Designing a nanobody against Plethodontid modulating factor

Target, Plethodontid modulating factor from Sordariales: MAKFLALLLTTAAALGLVQAQCPANAVLCGTTIVDTLQCAPEGSLVFITPAGNDPRNCAFHTNEDGLPQGRGAFCCAEGRCFQNGLQASCD

Starting nanobody, numbered sequentially along the chain: EVQLVESGGGLVQPGGSLRLSCAASGRTSSITYYGWFRQAPGQEREFVALIKSDGSKTDYSDSAKGRFTISRDNAKNTVYLQMNSLKPEDTGVYFCAARDDSVPDGNYWGQGTQVTVSS

Computed backbone of the complex, before any changes:
Amino acid sequence: MAKFLALLLTTAAALGLVQAQCPANAVLCGTTIVDTLQCAPEGSLVFITPAGNDPRNCAFHTNEDGLPQGRGAFCCAEGRCFQNGLQASCD
Amino acid sequence: EVQLVESGGGLVQPGGSLRLSCAASGRTSSITYYGWFRQAPGQEREFVALIKSDGSKTDYSDSAKGRFTISRDNAKNTVYLQMNSLKPEDTGVYFCAARDDSVPDGNYWGQGTQVTVSS
């Protein structure tokens, strides 16, 4: 746990210096993308989010390059998008 | 409905500048965000910049920060992208986008304008 988290922080710092990208081929909540991993700006999610929804309450697939996609995105009730590893679900 | 028409694209040398315009028409009063995206051949459409329609917030991709500025002329219903210090990797079709959060299918896209940065 601590070593994995430290490795993630180390790689995130390196990615931050080189331009961090989100994990590829994952399903990530908007909070994970913007707040936890900080691997894409909130603005990048706004236009791929189903209208009328806050991107932070939605889950997005990432492609093989780690770019969040609108295809297959789904939105949860406020505060109800939960991240479990590289998978996300509404609760 | 909202219509978006981009203009201002063209061929420019590295280090040069271009200003893109996006004229918005139709039911624009409920638009909450405007934005710019770009797409190179064989690649996914990439976020460049966003502005809230009330001017209170802008956001940029890392590749755009410090070189590009999004702005809006409320009186003309026109959104601009000022692009400075252009690089060959900025080459692509630039699309204007608008988002109306009050309707289910409230994302609108323009047809795109080509930007080519080549020495």

All structures and binding outcomes described here were computed, not measured.

1. The Arg99Phe candidate was assessed against the starting nanobody, which served as the reference, and the predicted effect was strongly detrimental. Arg99, in the binder's CDR3 loop, had hydrogen-bonded to the backbone of target Val46, Thr49 and Pro50 while resting against Val46, Phe47 and Ala51. With phenylalanine, the binder could not be placed reliably on the target. A phenyl ring cannot donate those hydrogen bonds, which may explain the loss.

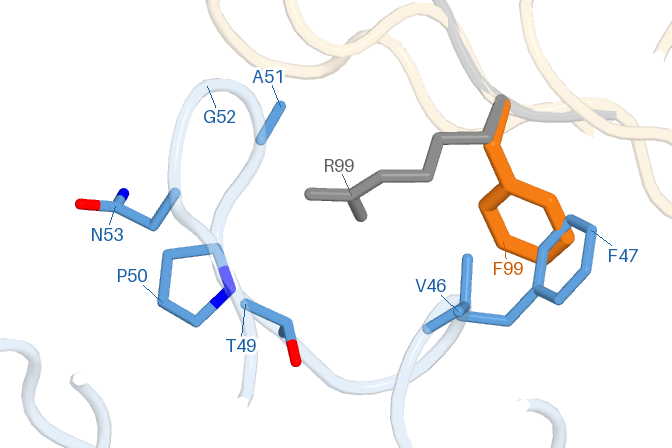
Arg99Phe laid onto the reference pose, with the old side chain gray, the new one orange, and target residues including Val46, Phe47 and Thr49 blue. These views use one predicted model apiece and draw its polar contacts as dashes; the description keeps to bonds found in a majority of the models.

2. Given Arg99Leu, the candidate was expected to fall far short of the reference in binding the target. No dependable bound arrangement emerged. Leucine could in principle mimic the hydrocarbon stem of arginine beside target Val46 and Phe47, but it has no polar tip for the target backbone. Hydrophobic contact alone seemed insufficient here.

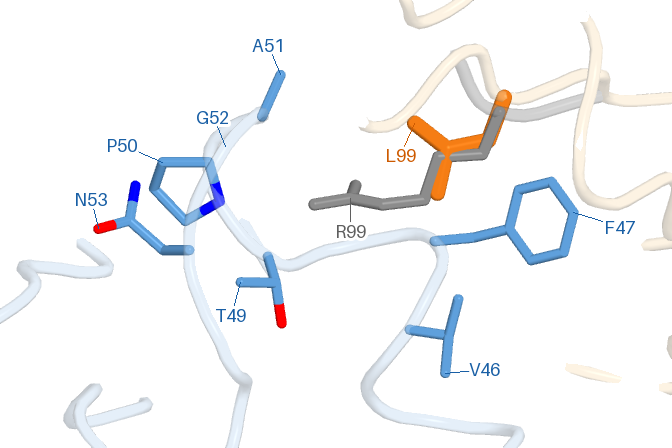
Arg99Leu beside target Val46, Phe47 and Thr49 through Asn53.

3. Benchmarked against the reference, the Arg99Gln candidate ranked lower for predicted binding. Its position on the target was uncertain, although the setback was smaller than with the hydrophobic replacements. Glutamine can donate hydrogen bonds, but it is neutral and shorter than arginine, so it probably served the target's backbone carbonyls less well.

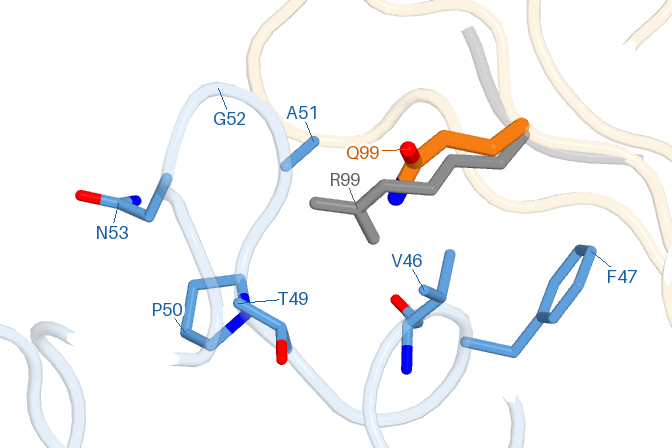
Arg99Gln overlaid on the reference pose, near target Val46, Phe47, Thr49 and Pro50.

4. If Asp101Phe were made, the predictions indicated, binding would probably be severely compromised. Asp101, further along the binder's CDR3, had formed a hydrogen bond with the backbone of target Gly52. The candidate gave no trustworthy complex. A bulky nonpolar ring was presumably a poor exchange for a short polar side chain at this target loop.

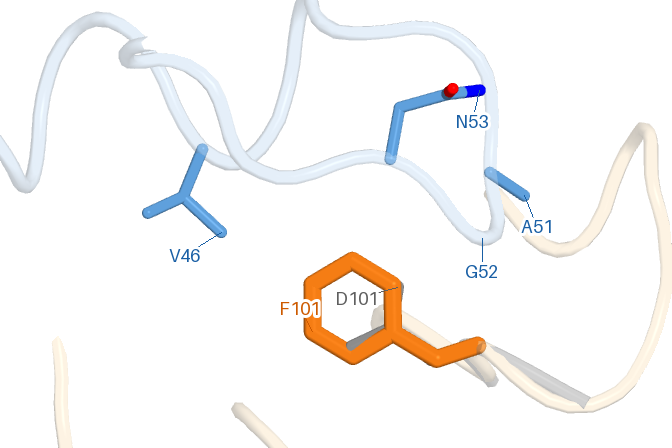
Asp101Phe placed on the reference pose, with target Val46, Ala51, Gly52 and Asn53.

5. Versus the reference, Gly35Lys was predicted to bind much worse. Gly35 of the binder's CDR1 had only grazed target Phe47, and with lysine no convincing binding mode was found. Glycine has no side chain, so its value may have lain in leaving room for the target's ring, room that a long, charged residue would take away.

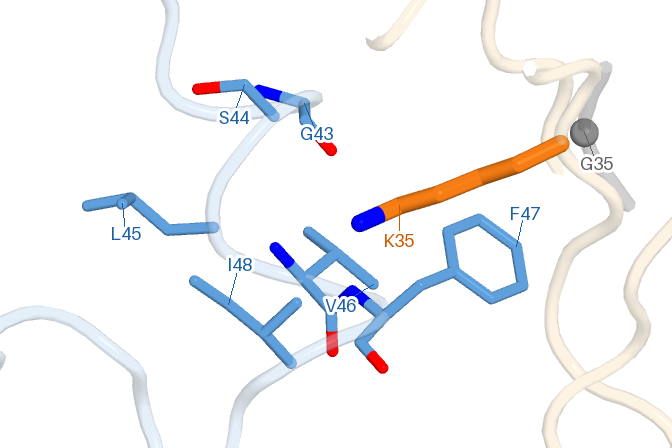
Gly35Lys superimposed on the reference pose, with target Gly43 through Ile48.

6. Modeling suggested that, upon Arg99Ser, the binder lost affinity for the target. The complex was too uncertain for new contacts to be read. Serine is probably too short to span the distance to the backbone of target Val46, Thr49 and Pro50. Like glutamine, however, it cost less than phenylalanine or leucine, consistent with a preference for polarity at this CDR3 position.

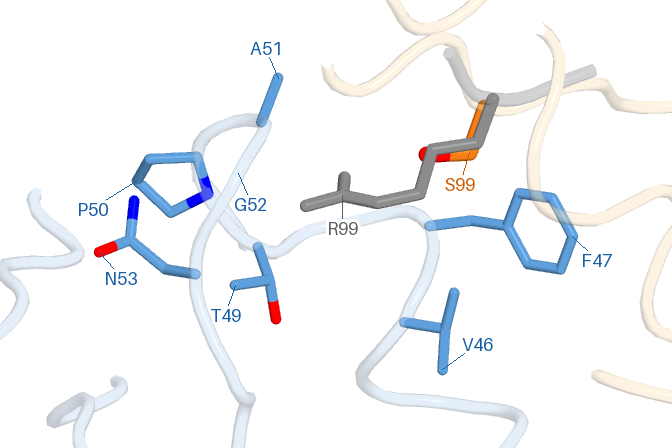
Arg99Ser with nearby target residues, including Val46, Thr49 and Pro50.

7. The Tyr33Leu candidate was evaluated, and the computed verdict was unfavorable. Tyr33, in the binder's CDR1, had lain against target Val46 and Phe47, and leucine still touched both. Two CDR2 interactions disappeared, however: the salt bridge from binder Lys57 to target Glu42, and the hydrogen bond from binder Asp59 to the backbone of target Gly43. Trading a flat ring for a branched side chain may have shifted how the binder sat.

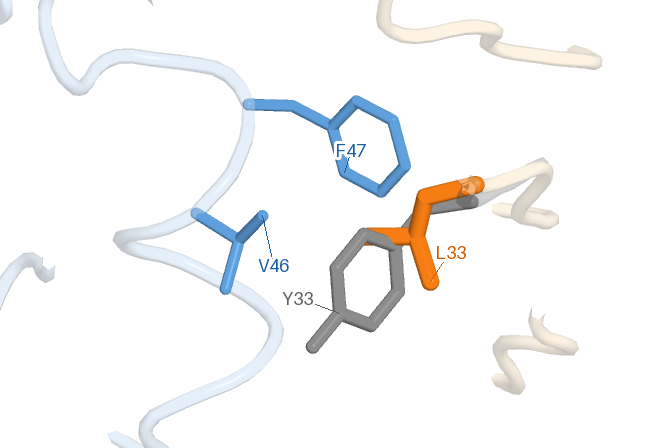
Tyr33Leu next to target Val46 and Phe47.

8. With Arg99Val, the candidate was expected to bind far more weakly than the reference. It could not be positioned with confidence. Valine is short, branched and nonpolar, with nothing to replace arginine's hydrogen bonds to the target backbone. The result reinforced the inference that this CDR3 position needed a polar group, despite its hydrophobic target neighbors Val46 and Phe47.

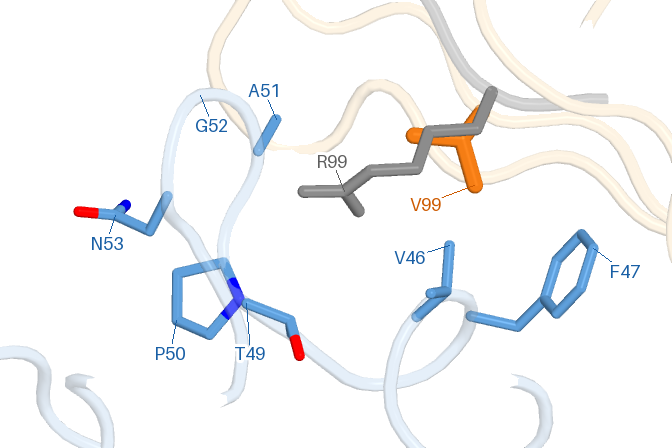
Arg99Val alongside target Val46, Phe47 and Thr49 through Asn53.

9. Compared with the reference, the Ala98Pro candidate ranked lower for modeled binding. At this CDR3 position, alanine and proline both made only glancing contact with target Phe47, but the neighboring binder residue Ala97 lost its contact with that ring. Proline restricts the backbone and removes its amide hydrogen, so it may have distorted the base of the loop.

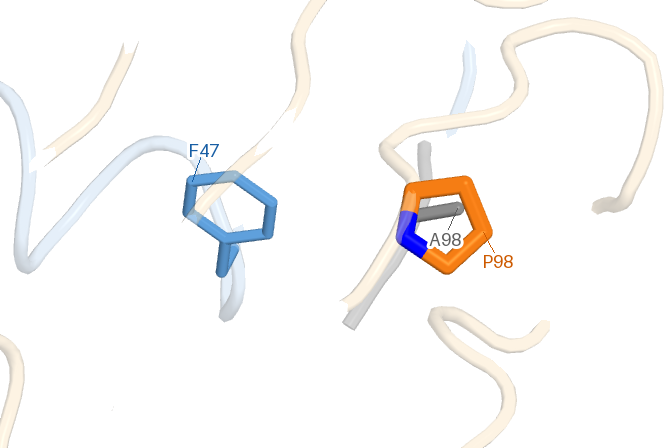
Ala98Pro near target Phe47.

10. Were Tyr33Phe made, predicted binding would probably be about unchanged. The new CDR1 ring stayed against target Val46, although it no longer made tyrosine's contact with target Phe47. Neither that contact nor the hydroxyl appeared essential, and the contrast with leucine suggested that the ring mattered more. The substitution was not carried forward.

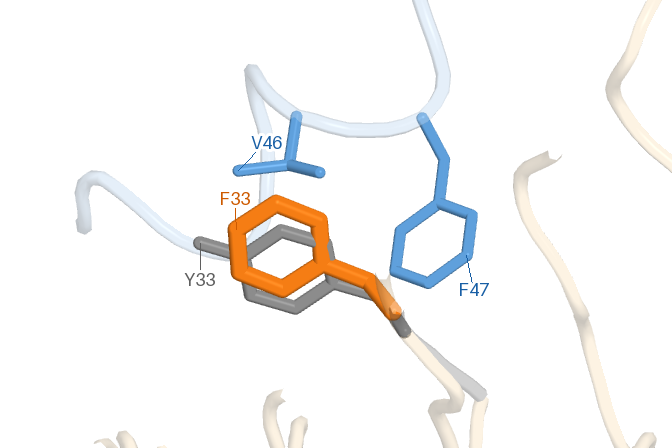
Tyr33Phe beside target Val46 and Phe47.

11. Relative to the reference, Asp100Met was predicted to bind about equally well. Both the old and the new CDR3 side chain merely brushed target Ala51, which may explain why so large a change in chemistry mattered so little. Binder Asp101 lost its hydrogen bond to the backbone of target Gly52 without evident cost, so that bond alone probably did not account for the Asp101Phe result. The starting nanobody remained the reference.

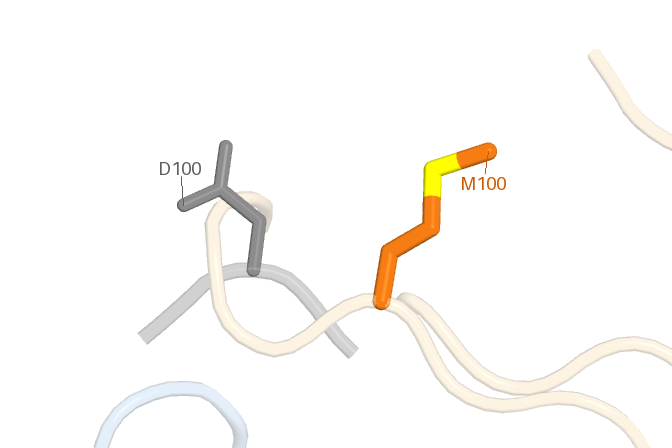
Asp100Met, with no target residue close enough to be drawn.

12. Modeling indicated that, upon Arg99Lys, the binder gained affinity for the target. Lysine kept the hydrogen bonds to the backbone of target Val46 and Thr49 and the packing against target Val46 and Phe47, while giving up Pro50 and Ala51. Elsewhere, binder Asp59 gained a hydrogen bond to the backbone of target Glu42, and binder Lys57 came near target Arg56, a potentially repulsive pairing. Lysine shares arginine's long stem and positive tip, which suit backbone carbonyls, and its smaller head may have let the binder settle more favorably. This candidate became the reference.

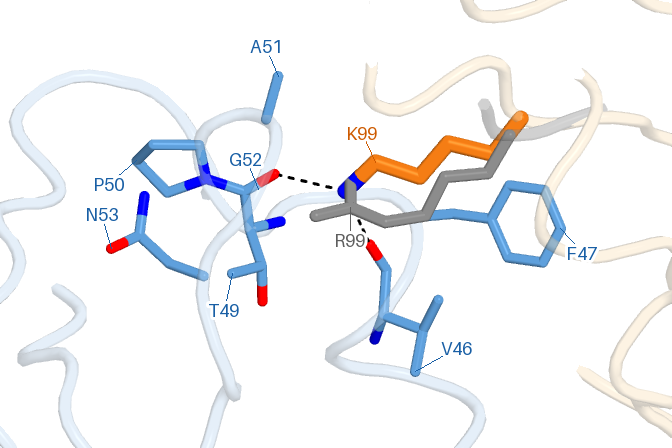
Arg99Lys among target residues including Val46, Phe47, Thr49, Pro50 and Ala51.

13. The Asp101Leu candidate, built on the new reference, was assessed, and the predicted effect was very harmful. Binder Asp101 had both touched target Gly52 and hydrogen-bonded to its backbone, whereas leucine yielded no reliable complex. Leucine is much closer to aspartate in shape than phenylalanine is, so lost polarity or charge seemed a likelier common cause than bulk alone.

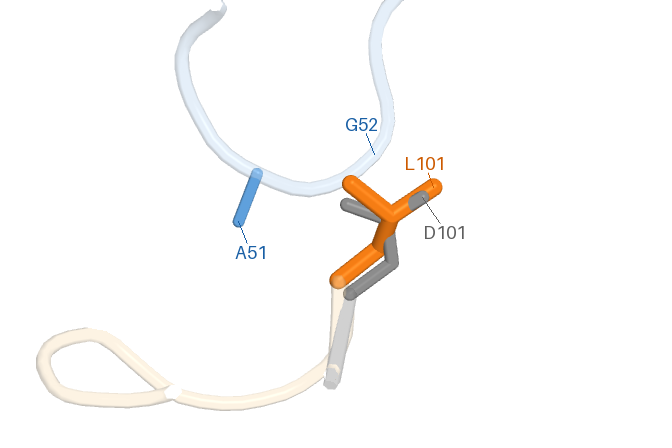
Asp101Leu laid onto the reference pose, beside target Ala51 and Gly52.

14. Given Thr32Asp, the candidate was expected to surpass the reference in binding the target. Neither residue at this CDR1 position made a lasting contact with the target. The visible change was in CDR3, where binder Asp101 exchanged its packing against target Gly52 for a hydrogen bond between their backbones. An indirect effect on loop shape or charge was possible, but the contacts did not establish the cause. This candidate, carrying Thr32Asp+Arg99Lys, became the reference.

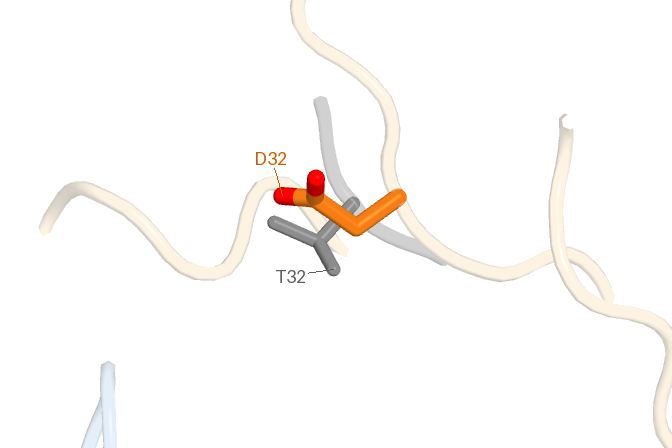
Thr32Asp, with no target residue near enough to appear.

15. Set against that reference, the Tyr33His candidate ranked far lower for predicted binding. Binder Tyr33 had been resting on target Val46, and histidine touched both Val46 and Phe47. Binder Asp101, however, swapped its backbone-to-backbone bond with target Gly52 for packing again. Binder framework residue Glu44 also lost its contact with target Leu67, along with its proximity to the like-charged target Asp65. The smaller, more polar ring probably suited this hydrophobic patch poorly, even though it touched more residues.

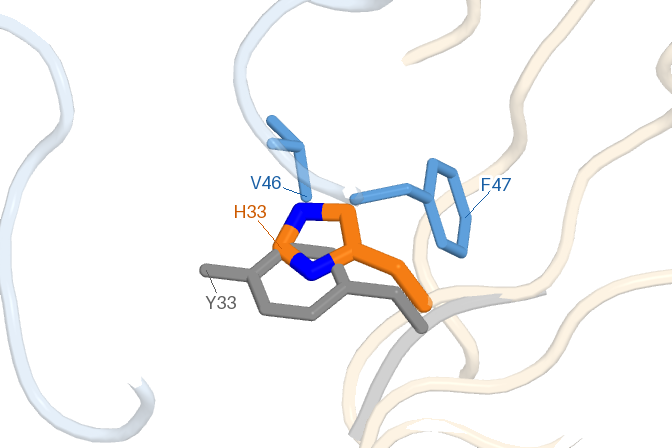
Tyr33His alongside target Val46 and Phe47.

16. If Asp59Leu were introduced, modeled binding would probably be badly weakened. Asp59, in the binder's CDR2, had hydrogen-bonded to the backbone of target Glu42 and Gly43 and nestled against Gly43. Leucine was left with only a packing contact to Glu42. These target residues begin a short helix, where exposed backbone amides commonly welcome a carboxylate, and a nonpolar side chain presumably left them without a partner.

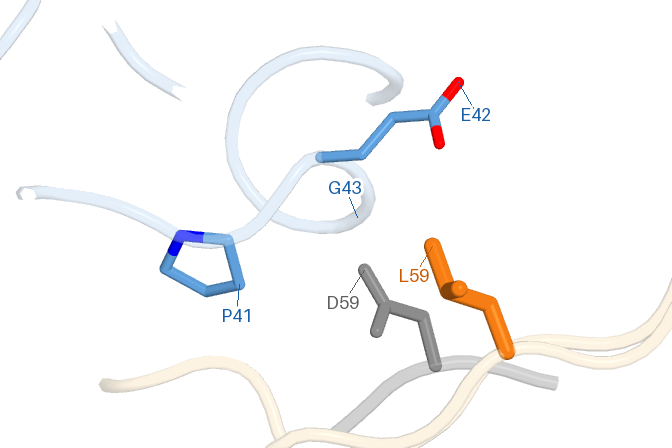
Asp59Leu beside target Pro41, Glu42 and Gly43.

17. Versus the reference, Ala97Ser was computed to bind far worse. Ala97, at the base of the binder's CDR3, had sat against target Phe47, and serine did too, so the contacts did not explain the loss. One possibility was that a hydroxyl enclosed beside the aromatic ring gave up its water without finding another hydrogen bond.

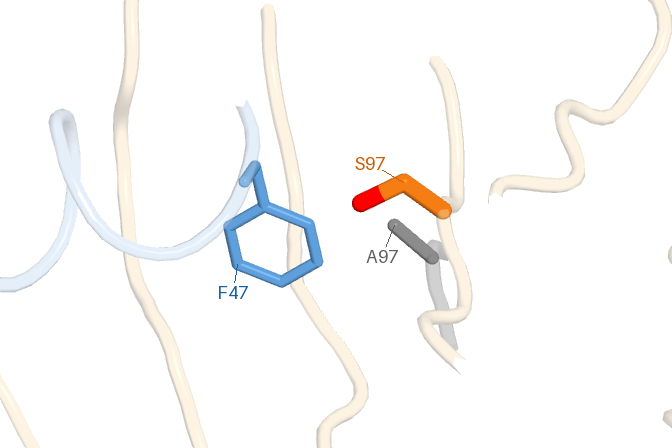
Ala97Ser next to target Phe47.

18. Modeling suggested that, upon Asp101Pro, the binder lost much of its affinity for the target. Binder Asp101 had leaned on target Ala51 and bonded to the backbone of Gly52 through both its side chain and its own backbone. With proline, no credible bound arrangement was obtained. Proline lacks both the carboxylate and the amide hydrogen, and it may also have bent CDR3 unfavorably. The reference was kept.

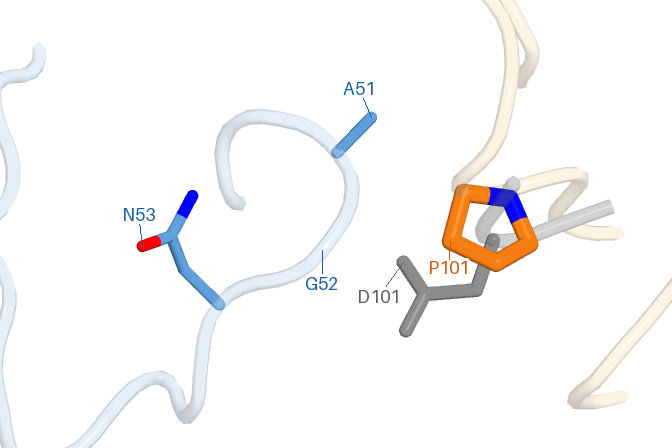
Asp101Pro near target Ala51, Gly52 and Asn53.

The best design overall was Thr32Asp+Arg99Lys. It ranked far above the starting nanobody for predicted binding, and its interface was modeled with moderate confidence.

Final nanobody: EVQLVESGGGLVQPGGSLRLSCAASGRTSSIDYYGWFRQAPGQEREFVALIKSDGSKTDYSDSAKGRFTISRDNAKNTVYLQMNSLKPEDTGVYFCAAKDDSVPDGNYWGQGTQVTVSS

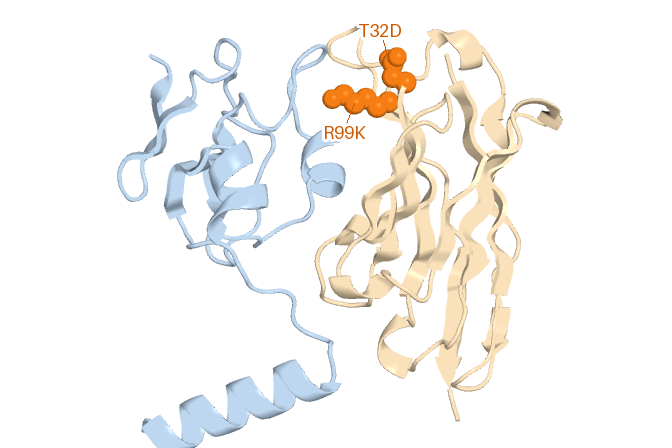
The whole final complex, with the target pale blue, the binder pale orange and the side chains of Thr32Asp+Arg99Lys as orange spheres.

The predictions favored a binder that surrounded target Val46 and Phe47 with closely fitting nonpolar surfaces. In the final design these came from binder Tyr33, Phe37, Leu50, Ala97 and the stem of Lys99, while the binder's own Phe47 covered target Pro41, Gly43 and Ser44. Binder position 33 did best with tyrosine or phenylalanine, and worse with leucine or histidine. The small binder residues near the target's ring were best left alone, since lysine at 35, serine at 97 and proline at 98 all lowered predicted binding.

Around that patch, the predictions favored charged side chains that hydrogen-bonded to the target backbone. Binder position 99 called for a long, positive residue, with lysine ahead of arginine, neutral polar residues behind, and hydrophobic ones worst. Aspartate was preferred at 59, facing target Glu42 and Gly43, and at 101, facing target Gly52. Binder Lys57 also paired with target Glu42, binder Glu44 with target Asn63, and binder Asn107 with the backbone of target Phe47, although none of these was tested by substitution. Away from the main contacts, binder position 100 tolerated methionine, and aspartate was favored over threonine at 32. The clearest thing to avoid was a nonpolar replacement at binder position 59, 99 or 101, where every one tried brought a large predicted loss.